# Tuning a nanobody against a NifX-family protein

The starting design is a nanobody (VHH) that rests against surface loops of the target, a predicted Fe-Mo cluster-binding protein of the NifX family from Gammaproteobacteria. All structures and binding effects here are computed, and only experiments could confirm them.

Target sequence: MKIAVTSQNRKTVTGHAGRCRRFWIYTVDGGEVADKTLLELSKEESFHDSDSNAPHPLDGVDVLLTGGMGPGLAQRMARKGTEAQVTSETDPDAAIKHYLDSRAG

Starting nanobody: QVQLVETGGGLVQPGGSLRLSCAASGFTFSNYNMGWARQVPGKGLEWVSYILSNGVTIYQDSVKGRFTISRDNAKSTVYLQMNSLKPEDTAVYYCATWYWDARYGGLAFSWGQGTQVTVSS

Residues are numbered sequentially along each chain, without an antibody numbering scheme.

The binder's W47, Y50, W98, L107 and F109 gather around target P55, while W100 in CDR3 lies against target L39 and P57. In CDR2, Y50 hydrogen-bonds to target K80 and to the backbone of target N53 and A54. Nearby, binder V56 and I58 also lean on K80. Every change below is made in the binder, and the starting design is the first running best.

## Design 1: Y50→D, L107→F, F109→Y

Against the running best, Y50→D, L107→F and F109→Y are predicted to leave a much poorer binder. All three original residues touch target P55, and aspartate lacks both the ring and the reach of Y50. No reliable pose emerges, so the cause remains open.

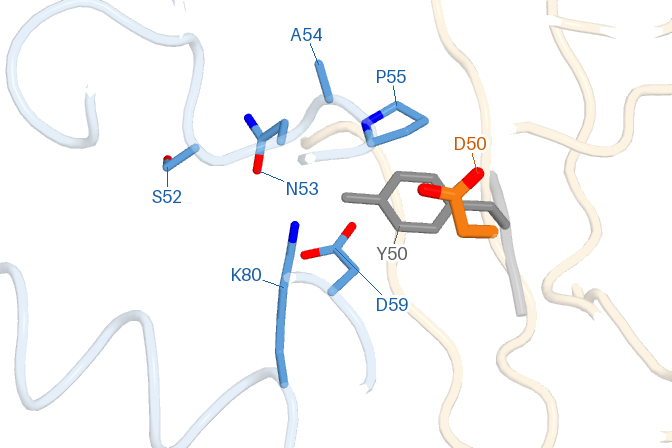
Y50→D laid onto the earlier pose near target N53, A54, P55 and K80, with the old side chain gray, the new one orange and target residues blue. Here and below, any dashes link polar atoms that lie close in one sampled model; the text goes by what most predictions agree on, which may be fewer bonds.

## Design 2: Y59→W, G105→T, F109→W

The mutant with Y59→W, G105→T and F109→W shows diminished predicted binding. Binder Y59 has no steady contact, G105 grazes target E40, and F109 rests on target P55. Each replacement adds bulk, but without a dependable pose, crowding is only a guess.

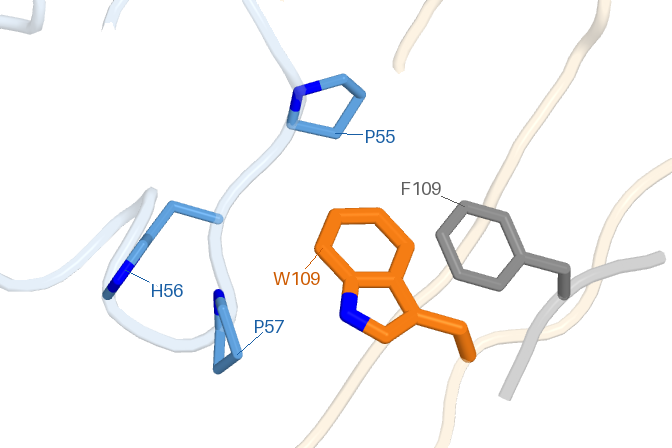
F109→W beside target P55, H56 and P57.

## Design 3: W98→Y, G105→D, L107→I

With W98→Y, G105→D and L107→I, computed binding comes out weaker than for the running best. The changes reshape side chains covering target P55 and put a negative charge near target E40. Either could hurt, though the pose is too uncertain to tell.

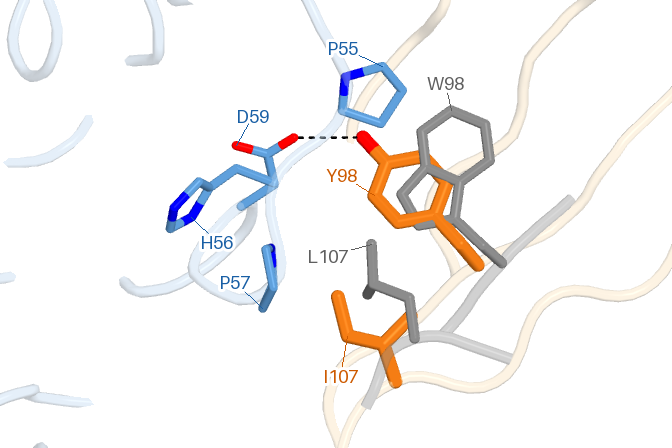
L107→I and W98→Y near target P55, H56, P57 and D59.

## Design 4: I58→L, Y59→R, W98→F

Together, I58→L, Y59→R and W98→F are predicted to make a far poorer binder. I58 lies against target R79 and K80, and W98 against target P55, so even these conservative swaps alter separate parts of the interface. The variant has no trustworthy pose to interpret.

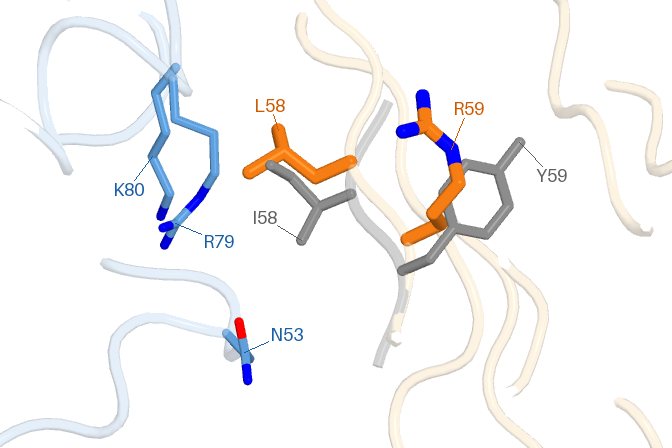
I58→L and Y59→R near target N53, R79 and K80.

## Design 5: N33→H

In the N33→H mutant, predicted binding is greatly enhanced. The asparagine in CDR1 only brushes target D59, whereas histidine hydrogen-bonds to that residue's backbone. Its rigid ring probably carries a polar nitrogen just far enough to turn a near miss into a bond. This design becomes the running best.

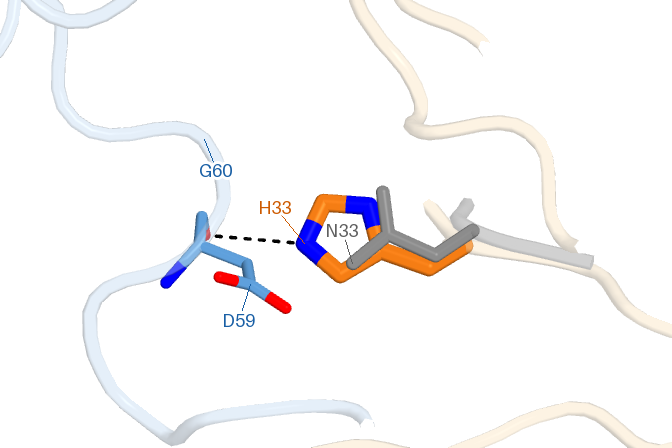
N33→H beside target D59 and G60.

## Design 6: W98→F

With W98→F, modelled binding comes out much weaker than for the running best. Phenylalanine still touches target P55, and binder Y50 gains packing against target K80, so the contacts do not explain the drop. Tryptophan's broader ring may fill the space beside the proline more completely. W98 stays.

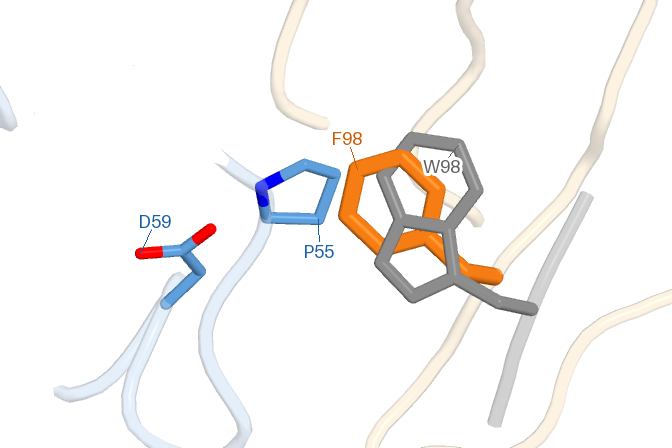
W98→F beside target P55 and D59.

## Design 7: T57→A, I58→N, W100→F

Against the running best, T57→A, I58→N and W100→F are expected to leave a much poorer binder. Binder A57 grazes target R79, N58 still touches target K80, and F100 keeps target L39 and P57 but loses L41.

Elsewhere, Y50 loses its packing and hydrogen bond with target N53, and binder K64 approaches the similarly positive target R79. The effects of the three changes cannot be separated here.

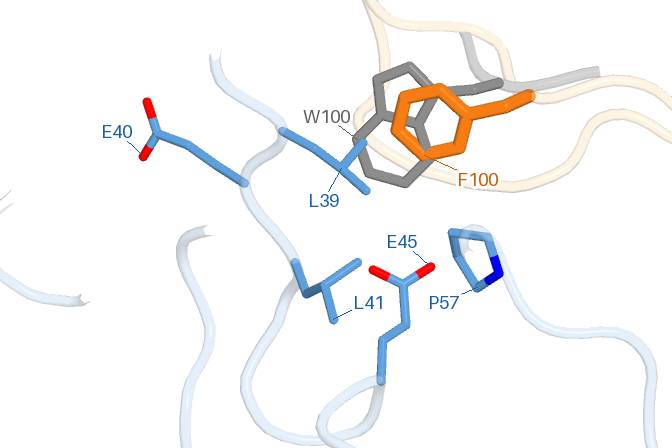
W100→F among target L39, L41 and P57.

## Design 8: H33→F, Y50→L, I58→F

The mutant carrying H33→F, Y50→L and I58→F has sharply diminished predicted binding. Phenylalanine and leucine cannot supply the side-chain hydrogen bonds of H33 and Y50, and position 58 becomes bulkier beside target K80. Lost polar anchors are a plausible cause, but no convincing pose confirms it.

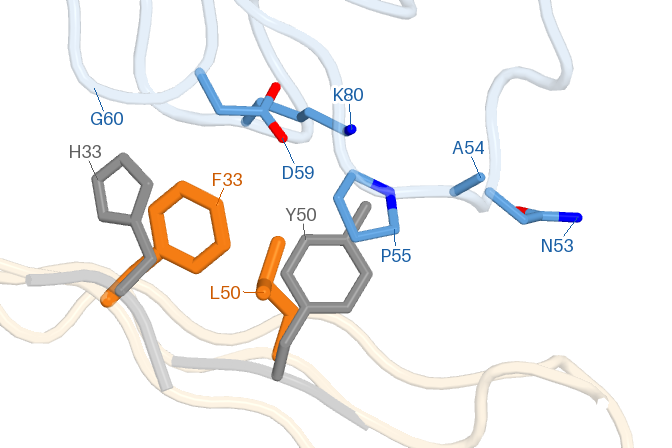
Y50→L and H33→F laid onto the earlier pose near target N53, A54, P55, D59 and K80.

## Design 9: N31→L, H33→N, I58→D

With N31→L, H33→N and I58→D, computed binding is far weaker than for the running best. Binder N31 has no steady contact, while H33→N undoes the earlier gain. Aspartate might seem a natural partner for target K80, but it removes the hydrocarbon surface packed against that lysine. The pose is unresolved, so these remain possibilities.

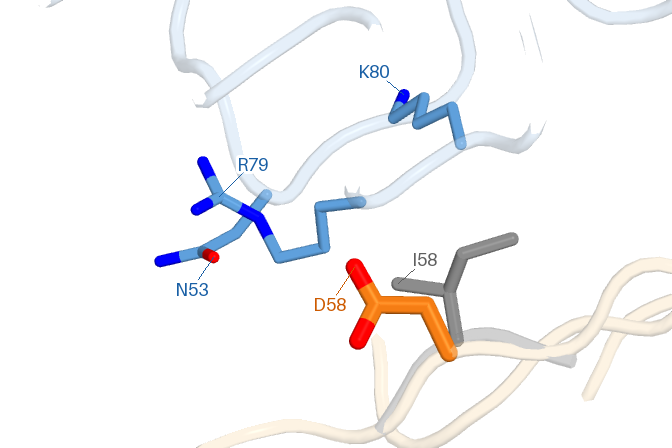
I58→D laid onto the earlier pose near target N53, R79 and K80.

## Design 10: H33→D, Y50→F, I58→V

H33→D, Y50→F and I58→V are predicted to leave the binder considerably poorer. Binder D33 makes no steady contact, perhaps because it is short and shares the charge of target D59. F50 still packs against target A54 and P55 but, lacking a hydroxyl, loses all of tyrosine's hydrogen bonds. V58 still touches target K80. The missing bonds offer a likely explanation, though no change is tested alone.

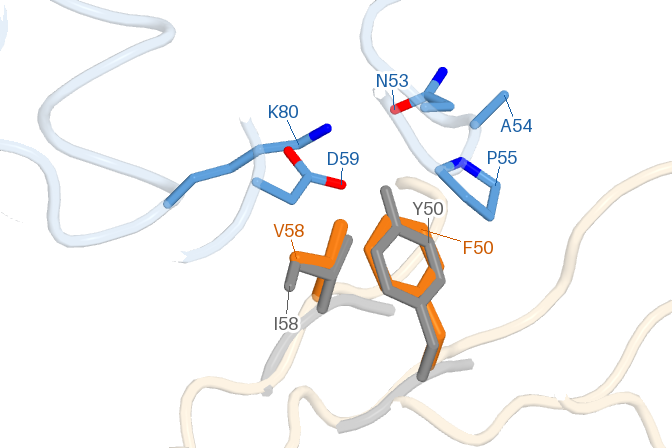
Y50→F and I58→V near target N53, A54, P55 and K80.

## Design 11: I58→N

For the I58→N mutant, predicted binding is greatly diminished. Asparagine trades isoleucine's packing on target K80 for a hydrogen bond to target N53. Meanwhile, binder Y50 loses its packing on N53 and its bonds to the backbone of target N53 and A54.

Isoleucine thus seems to help hold Y50 in place, and this change may also account for much of the loss in Design 7. A new hydrogen bond can cost more than it brings.

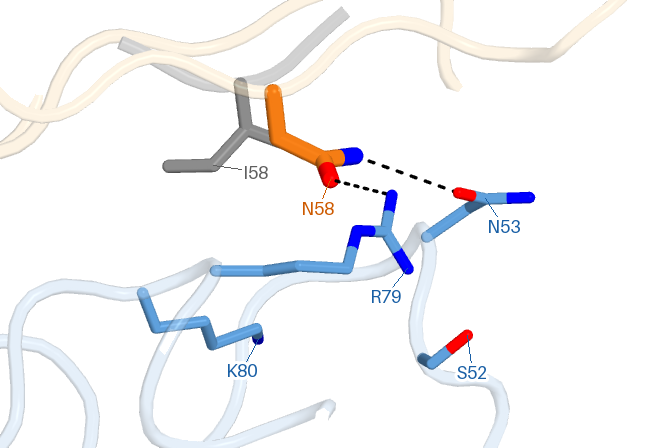
I58→N near target N53, R79 and K80.

## Design 12: Y50→V, N54→D, V56→A

With Y50→V, N54→D and V56→A, expected binding falls far below that of the running best. Valine removes Y50's ring and hydroxyl, and alanine offers target K80 less surface. Binder N54, which skims target G60, becomes negative near the acidic target D59. No clear pose shows which matters most.

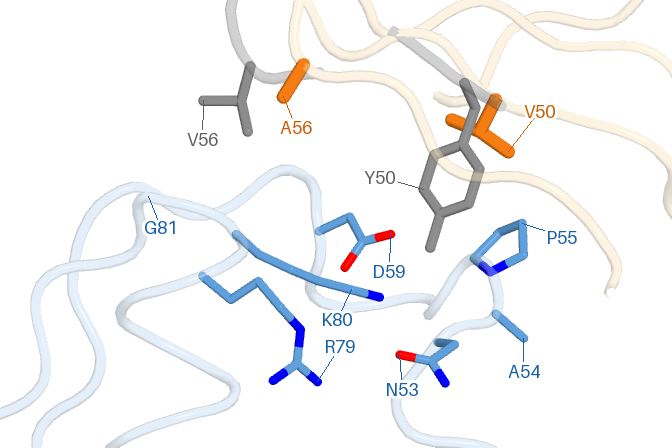
Y50→V and V56→A near target N53, A54, P55 and K80.

## Design 13: Y50→F, W98→M, W100→N

Against the running best, Y50→F, W98→M and W100→N are predicted to give a much poorer binder. They remove Y50's hydroxyl, the ring against target P55 and the ring against target L39, L41 and P57. No reliable pose is found, but the result fits the earlier losses involving Y50 and W98.

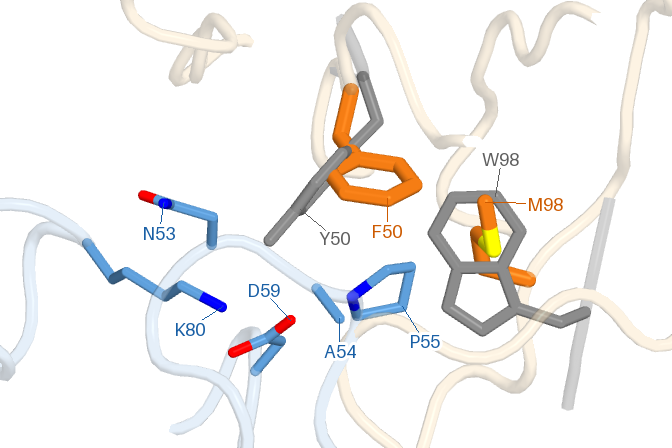
Y50→F and W98→M laid onto the earlier pose near target N53, A54, P55, D59 and K80.

## Design 14: T57→A, G106→S, F109→Y

The mutant with T57→A, G106→S and F109→Y shows enhanced predicted binding. Binder S106 packs against target E45, which glycine hardly reached, and neighbouring G105 gains backbone hydrogen bonding to target S42. Y109 only grazes target P55, where phenylalanine packed, and binder position 57 has no steady contact before or after.

CDR3 appears to settle more closely against the target, although no single change can claim the credit. All three enter the running best.

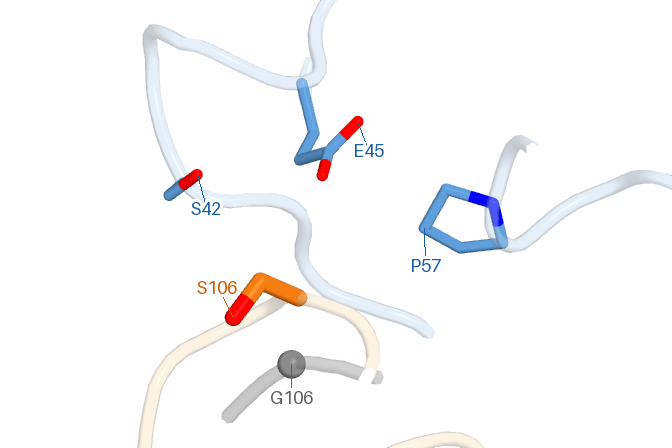
G106→S near target S42, E45 and P57.

## Design 15: V56→N

With V56→N, computed binding comes out about equal to the running best. Valine's packing on target K80 gives way to a hydrogen bond with that residue's backbone, apparently an even trade. The running best keeps valine.

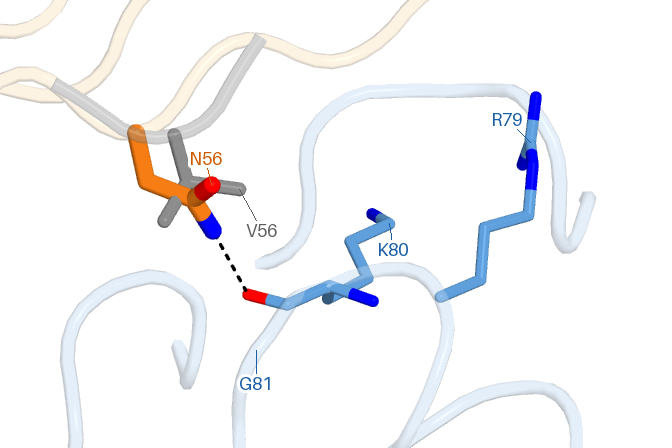
V56→N beside target R79, K80 and G81.

## Design 16: S53→T, W100→F, Y104→S

Against the running best, S53→T, W100→F and Y104→S are predicted to leave a better binder. F100 retains target L39 and P57 while releasing E40 and L41. Binder position 53 still has no steady contact, and position 104 still just brushes target S42.

Binder S106 gains a hydrogen bond to S42, while binder K64 comes close to the like-charged target R79. Smaller CDR3 side chains may let the loop seat better, but that is an inference about the group. W100→F also appears in Design 7, a reminder that a failed combination need not condemn each member. All three changes are kept.

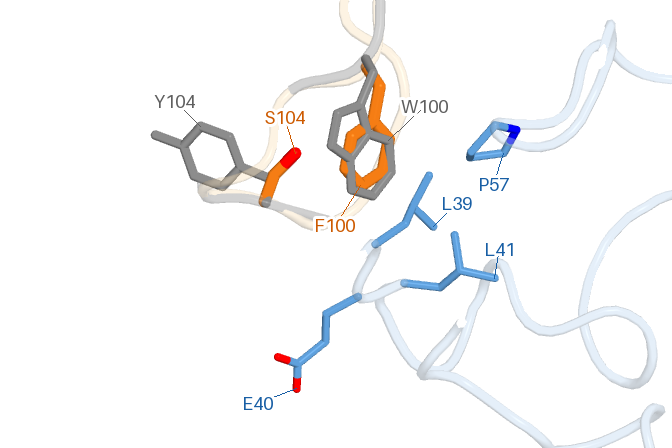
W100→F and Y104→S near target L39, E40, L41 and P57.

## What this target wants from a binder

Design 16 is the best overall, with a confidently modelled interface and far better predicted binding than the start. It carries N33→H, S53→T, T57→A, W100→F, Y104→S, G106→S and F109→Y.

Final nanobody: QVQLVETGGGLVQPGGSLRLSCAASGFTFSNYHMGWARQVPGKGLEWVSYILTNGVAIYQDSVKGRFTISRDNAKSTVYLQMNSLKPEDTAVYYCATWYFDARSGSLAYSWGQGTQVTVSS

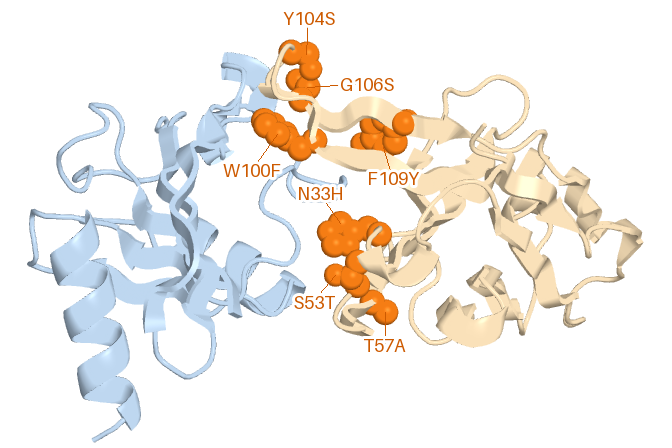
The whole final complex, with the target pale blue, the binder pale orange and side chains that differ from the start as orange spheres.

The predictions favor a hydrophobic cradle for target P55, built from binder W47, Y50, W98 and L107, with the full tryptophan ring at 98. They also favor precisely placed polar groups: H33 bonding to the backbone of target D59, and the Y50 hydroxyl reaching target K80 and the backbone of target N53 and A54.

Against target K80, isoleucine is preferred at binder position 58, while position 56 accepts valine or asparagine. In CDR3, phenylalanine at 100 suffices to cover target L39 and P57, and small residues, G105 and S106, suit the edge formed by target S42 and E45.

The clearest changes to avoid are W98→F and I58→N, each predicted to be very costly alone. Replacing Y50 or H33 also looks risky, although that evidence comes from combined changes.